A phenylalanine on a helix near the N-terminus was the landmark of this site, sitting just beyond a short strand with an open backbone edge. The target was an SMI1/KNR4 family protein from Gammaproteobacteria, and the binder was a 71-residue minibinder. All structures and binding effects here were predicted by computation, and none was measured.

Target sequence: MPQGIRVFAKEFLVENYDCSEYLSKYEGGYYDNEACLQLLLPISEVAIDTKHQHLVIGHAGSDGIEFCYRIHKPGVWVFYPIEFEFQMVAANIGQLIEGWCNGTIKV

Starting binder: MIYEMTFIINVNGEEYYAKKYLESSEKLSDEKLLKLLRKEAEKILKEVYKKFKKTKPIDYIEIIAEVEQIN

Computed backbone of the complex, before any changes:
């Protein structure tokens, strides 16, 4: 069933979302074995939401809460789809993973 | 074996179409076909982005690619 794929230009992503760390270190995603959760998505599964101008790179579990980069903004953000709100939660992905795993970053 | 790769390139909401063909002496696995498809899609996107950003701001660019054996 290898019928179709969606691809984004990596140069475009870097220039607009400042996501070099994701592309260089986490292109294959990040699975949290303790929570049984794909915390970061592999590059084949990321999405751009042009309406709210963010690049979805992960999920915080249920409720549709997303980890993302925002267009032309620094840091790693959470998007709350019910409230339509963004909150920066880490300066970079390494800090996101560390904070998620030790409980200091919560959604 | 002849595989047809179909590409739909979206630049700022405008769609562009391209096709490419791959000839292989053997039947390729699904995994290998997707890998080749992704590689070609990334090549096309790099060239399109480089060309279009010289003439206008690019707010969104993606490619949707499919591959099918046609013989």
């Amino acid at each position: 069933m290898p019928q179709g794929i969606r691809v984004f230009a990596k140069e475009f992503l870097v220039e607009n979302y400042d996501c070099s760390e994701y592309l260089s270190k986490y292109e294959g995603g990040y699975y949290d074995n303790e929570a049984c959760l794909q915390l970061l998505l592999p590059i084949s599964e990321v999405a751009i939401d042009t309406k709210h101008q963010h690049l979805v790179i992960g999920h915080a579990g249920s409720d549709g809460i997303e980890f993302c980069y925002r267009i032309h903004k620094p840091g790693v953000w959470v998007f709350y789809p019910i409230e339509f709100e963004f909150q920066m939660v880490a300066a970079n992905i390494g800090q996101l993973i560390e904070g998620w795993c030790n409980g200091t970053i919560k959604v | 074996m002849i595989y047809e790769m179909t590409f739909i390139i979206n630049v700022n909401g405008e769609e562009y179409y391209a096709k490419k063909y791959l000839e292989s002496s053997e039947k390729l696995s699904d995994e290998k076909l997707l890998k080749l498809l992704r590689k070609e899609a990334e090549k096309i996107l790099k060239e399109v982005y480089k060309k279009f950003k010289k003439t206008k701001p690019i707010d969104y660019i993606e490619i949707i690619a499919e591959v099918e054996q046609i013989n």

In the starting model, the binder's third strand paired with the target through backbone hydrogen bonds, from I63, A65 and V67 to target V7, I5 and Q3. The binder's first helix lay alongside, and its Y49, I58 and I61 gathered around that phenylalanine, target F12. Each variant was compared with the best design up to that point, called the reference.

## Variant 1: positions 60, 64, 65 and 66

Y to F at position 60, I to M at 64, A to G at 65 and E to T at 66 were together computed as flat for binding. Loop residue F60 kept the contacts with target F8, I48 and T50, suggesting that the hydroxyl was dispensable. On the strand, G65 still hydrogen bonded to target I5 and T66 still met target Q3. Binder M64 reached target R6, while binder R38 left target I5. The start remained the reference.

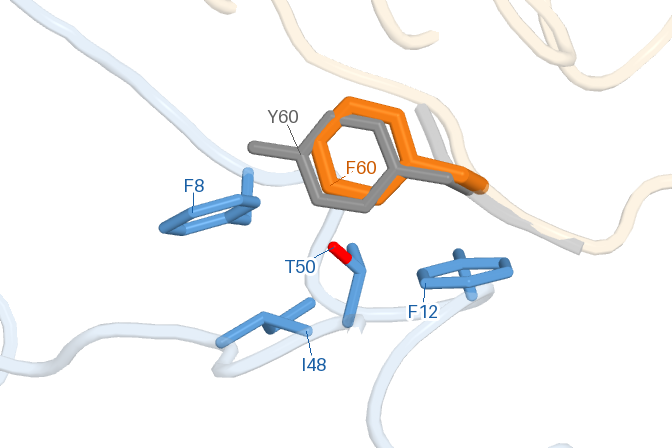
Y to F at position 60 beside target F8, F12, I48 and T50, with the old side chain gray, the new one orange and target residues blue. The close-ups each come from a single predicted structure, whose polar contacts are dashed; some don't hold up in repeat predictions, and the text doesn't count them.

## Variant 2: position 61

As a result of I to P at position 61, much of the predicted affinity was lost. The isoleucine had rested against target F12, and the variant could not be placed reliably. Proline restricts the backbone and lacks an amide hydrogen, so it may have distorted the third strand.

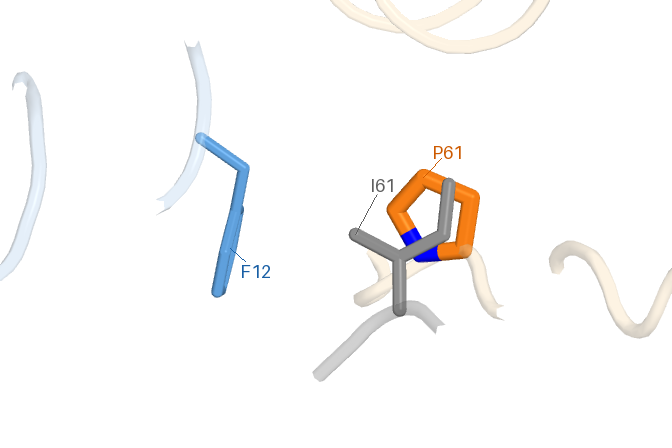
I to P at position 61, with target F12.

## Variant 3: position 62

When E to L at position 62 was applied, modelled binding weakened sharply. This strand glutamate had lain against target R6 and F8 and formed a salt bridge with the arginine. Leucine gave no dependable complex, perhaps because a branched, nonpolar side chain suited that partly charged surface poorly.

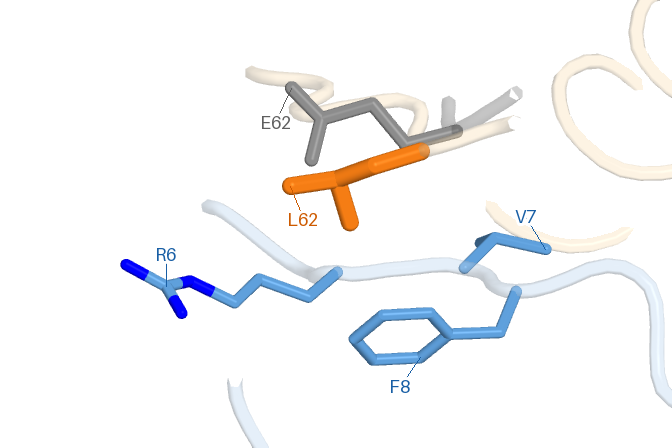
E to L at position 62, with target R6, V7 and F8.

## Variant 4: position 45

Once the binder took on L to A at position 45, its predicted engagement was enhanced, and this became the reference. From the helix, leucine had touched target V7, F8 and A9, whereas alanine reached only A9. Binder I63 also lost its packing against target V7, but binder E42, Y49 and I64 picked up target V7, A9 and R6, respectively. Less bulk probably let the helix settle better.

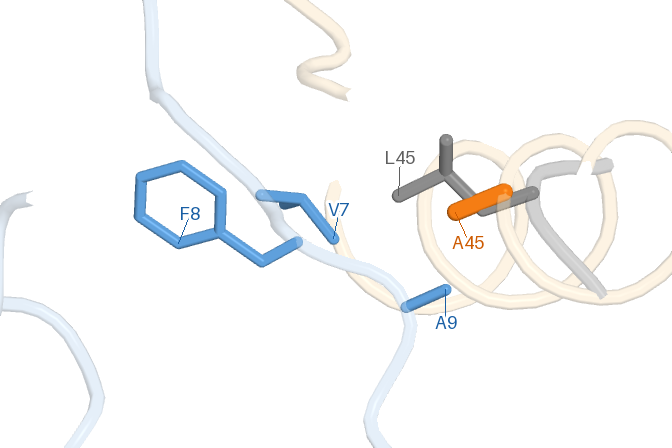
L to A at position 45, with target V7, F8 and A9.

## Variant 5: positions 38, 49, 59 and 60

R to M at position 38, Y to M at 49, D to N at 59 and Y to M at 60 yielded a far looser predicted binder with no trustworthy placement. Binder Y49 had spanned target A9, E11, F12 and E15, hydrogen bonding to the last. Methionine offers neither ring nor hydroxyl, a plausible cause, though no mutation was isolated.

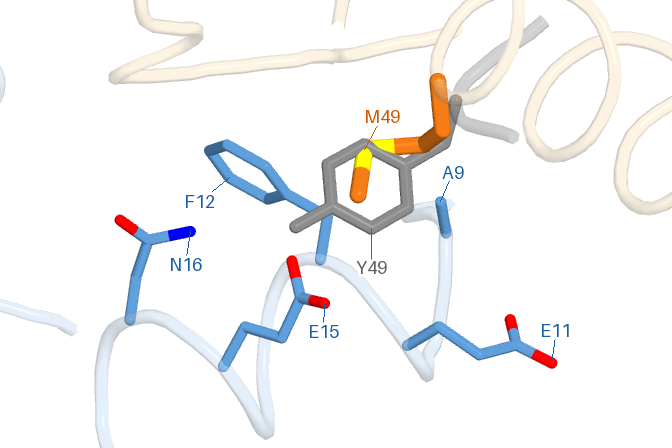
Y to M at position 49, with target A9, E11, F12, E15 and N16.

## Variant 6: position 60

Computed against the reference, Y to N at position 60 was negative for binding. Asparagine kept target T50 but lost F8 and I48. The short polar side chain apparently could not cover that hydrophobic patch as a ring did.

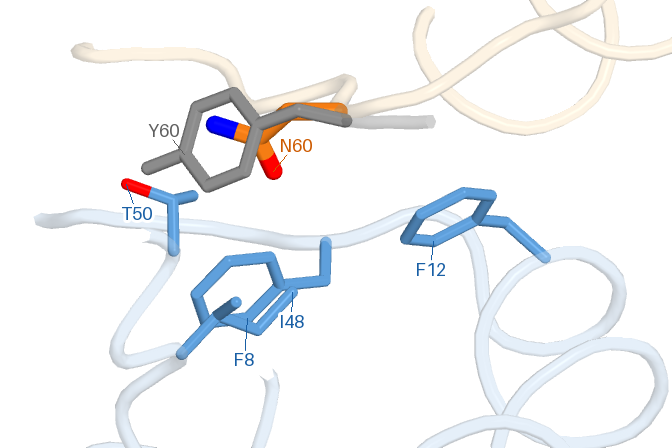
Y to N at position 60, with target F8, F12, I48 and T50.

## Variant 7: positions 38, 42, 49 and 65

After R to H at position 38, E to V at 42, Y to F at 49 and A to Y at 65, predicted affinity fell steeply, and no convincing complex emerged. Phenylalanine could not keep the hydrogen bond to target E15, and a tyrosine at 65 may have crowded the pairing with target I5. The individual effects were not separable.

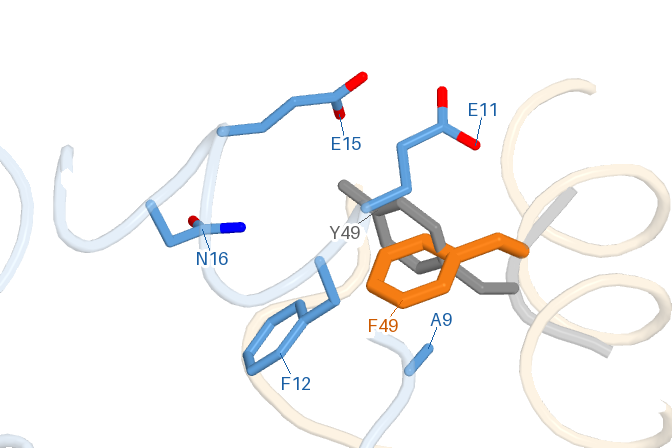
Y to F at position 49, laid onto the earlier design's pose, with target A9, E11, F12, E15 and N16.

## Variant 8: positions 41, 49, 66 and 68

When A to Q at position 41, Y to L at 49, E to K at 66 and E to R at 68 were applied, binding was expected to weaken greatly. The binder's placement became uncertain. Its small A41 had sat against target V7, where glutamine might not fit, although losing the tyrosine could have mattered as much.

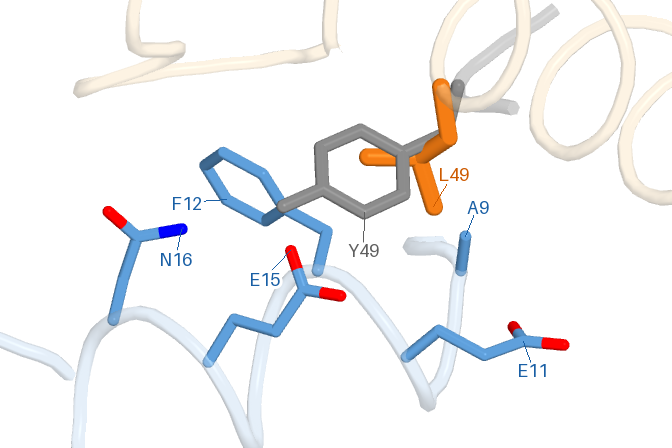
Y to L at position 49, with target A9, E11, F12, E15 and N16.

## Variant 9: positions 42, 46, 58 and 62

With E to T at position 42, K to I at 46, I to K at 58 and E to L at 62, modelled engagement was severely impaired, leaving no reliable pose. The leucine had already done this alone and may have been enough. Lysine also put a charge where binder I58 had covered target F12.

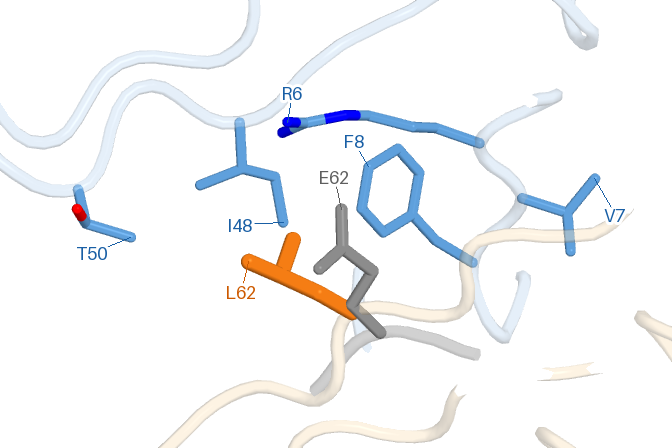
E to L at position 62, with target R6, V7, F8, I48 and T50.

## Variant 10: positions 33, 38, 61 and 65

L to F at position 33, R to E at 38, I to M at 61 and A to R at 65 gave a much looser predicted binder that could not be positioned with confidence. Binder R38 and A65 had both met target I5, so the charge reversal or the added bulk may have disturbed that region.

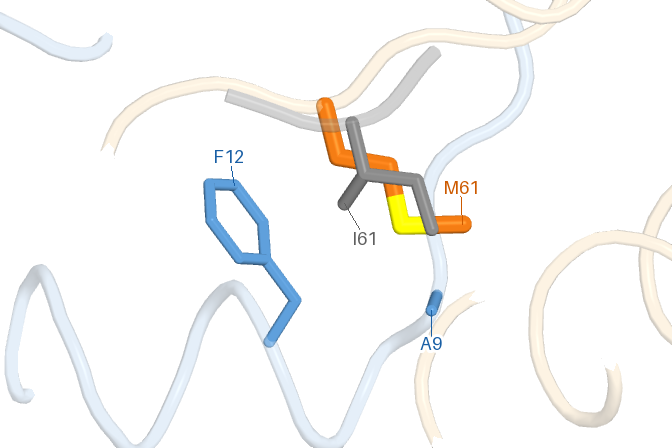
I to M at position 61, with target A9 and F12.

## Variant 11: positions 34, 46, 60 and 63

L to Y at position 34, K to R at 46, Y to Q at 60 and I to T at 63 were computed as level with the reference and were not kept. Helix residue Y34 extended from target P2 to Q3 and I5, hydrogen bonding to the Q3 backbone. Binder Q60 lost target F8 and I48, so gain and loss may have cancelled. Binder T63 retained the backbone bond to target V7.

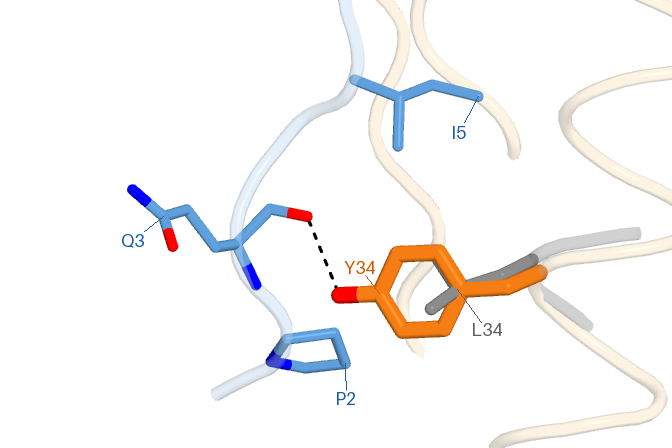
L to Y at position 34, with target P2, Q3 and I5.

## Variant 12: positions 33, 49, 53 and 65

As a result of L to F at position 33, Y to K at 49, K to R at 53 and A to R at 65, predicted affinity dropped heavily, with no credible complex. Binder K53 had formed salt bridges with target E11 and E15, but extra positive charge nearby may have been a poor substitute for the Y49 ring. Bulk at 65 was another suspect.

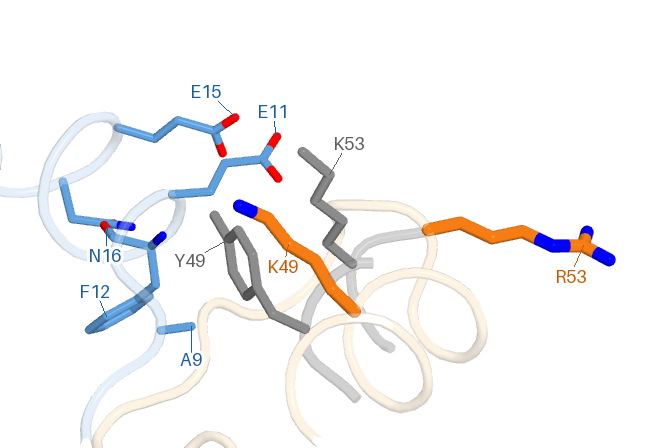
Y to K at position 49 and K to R at 53, laid onto the earlier design's pose, with target A9, E11, F12, E15 and N16.

## Variant 13: positions 25, 55, 66 and 67

When S to K at position 25, T to I at 55, E to T at 66 and V to I at 67 were applied, predicted binding stayed about the same, and the reference stood. The first two positions made no lasting contact, while T66 and I67 only grazed the target's N-terminal loop.

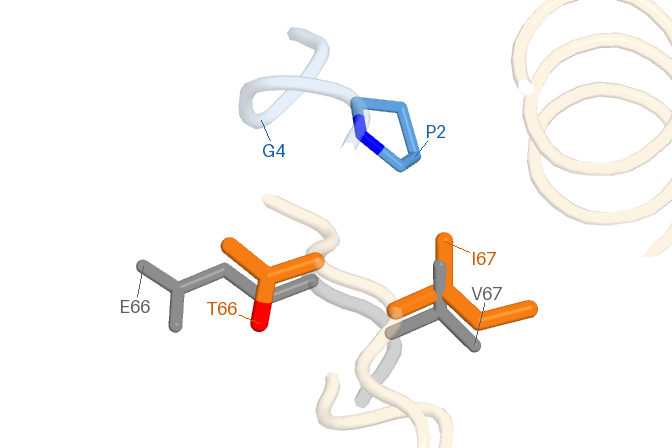
V to I at position 67 and E to T at 66, with target P2 and G4.

## Variant 14: position 42

Once the binder took on E to Y at position 42, modelled engagement improved, making this the reference. On the helix, glutamate had touched target V7 alone, while tyrosine also reached target K10, plausibly using its ring against the lysine's aliphatic stem. Binder I61 and I63 gained packing with target A9 and V7, while binder R38 and I64 let go of target S44 and R6.

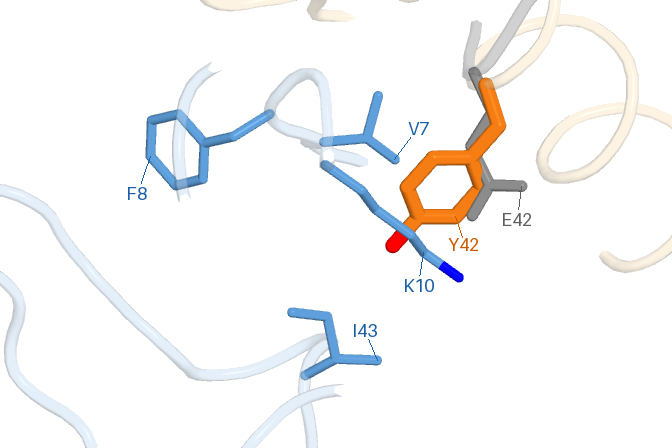
E to Y at position 42, with target V7, F8, K10 and I43.

## Variant 15: position 42

Y to W at position 42 yielded a far looser predicted binder. Tryptophan kept target V7 and K10 and even added I43, so the contacts did not explain the drop. The larger ring may have fitted awkwardly.

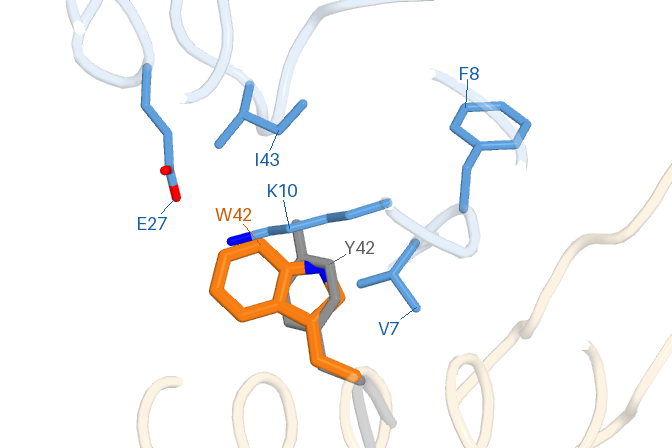
Y to W at position 42, with target V7, F8, K10, E27 and I43.

## Variant 16: positions 51, 61, 66 and 67

K to E at position 51, I to M at 61, E to T at 66 and V to T at 67 were computed as positive for binding, and all four were carried forward. Binder M61 kept target A9 and F12, E51 made no steady contact, and I64 regained target R6. Yet binder T67 lost the backbone bond to target Q3, binder E62 its salt bridge, and binder I63 its packing with target V7. These changes neither explained the gain nor singled out a mutation.

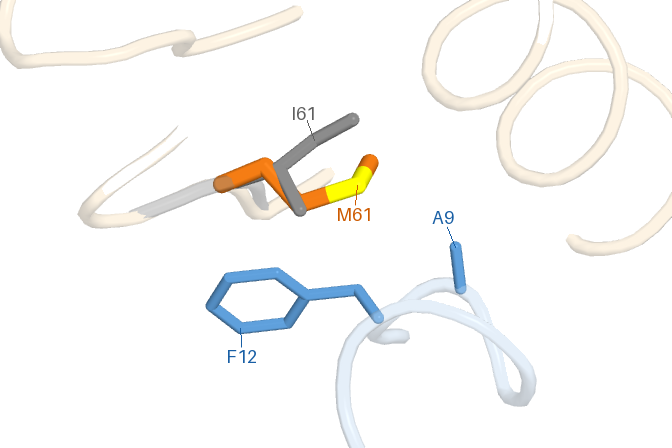
I to M at position 61, with target A9 and F12.

## Variant 17: position 45

As a result of A to V at position 45, predicted affinity was lost. Valine still touched target A9 and binder I63 recovered its packing with target V7, but binder M61 came away from target A9 and F12. As with leucine, extra bulk seemed to hinder neighbouring contacts.

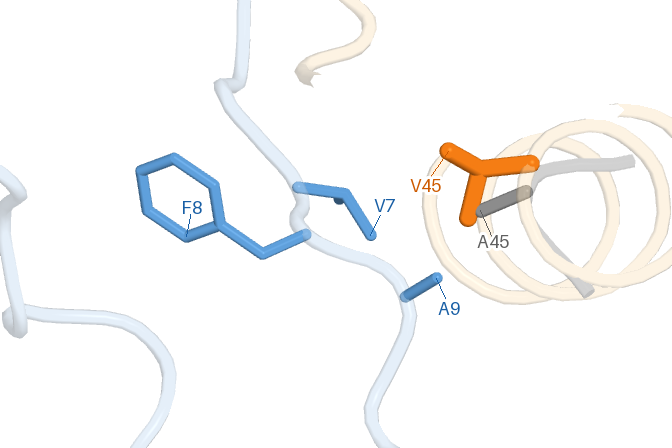
A to V at position 45, with target V7, F8 and A9.

## The final design and what the site favored

Variant 16 was the best overall, with far better predicted binding than the start. It carried the new residues Y42, A45, E51, M61, T66 and T67.

Final binder: MIYEMTFIINVNGEEYYAKKYLESSEKLSDEKLLKLLRKEAYKIAKEVYKEFKKTKPIDYMEIIATTEQIN

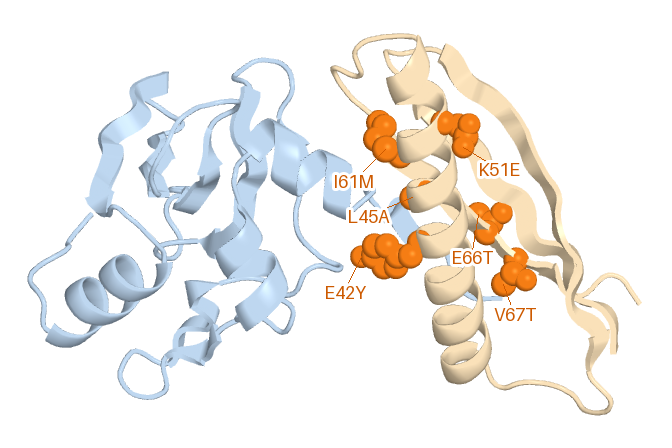
The final complex, with the target pale blue, the binder pale orange and side chains that differ from the start as orange spheres.

The predictions favored backbone pairing from binder positions 63 and 65 to target V7 and I5, beside a helix with a small alanine at 45 and tyrosine at 42. Target F12 was covered by binder Y49, I58 and M61, while binder Y49 and K53 gave target E15 polar partners. An aromatic ring at 60 suited target F8 and I48, and glutamate at 62 was preferred to leucine, although the best design lacked its salt bridge. Positions 66 and 67 tolerated modest changes.

The models disfavored leucine or valine at 45, tryptophan at 42, asparagine at 60, proline at 61 and leucine at 62. Every variant that replaced Y49 or enlarged A65 was also predicted to bind far worse, but always with other mutations present, so those two warnings were less certain.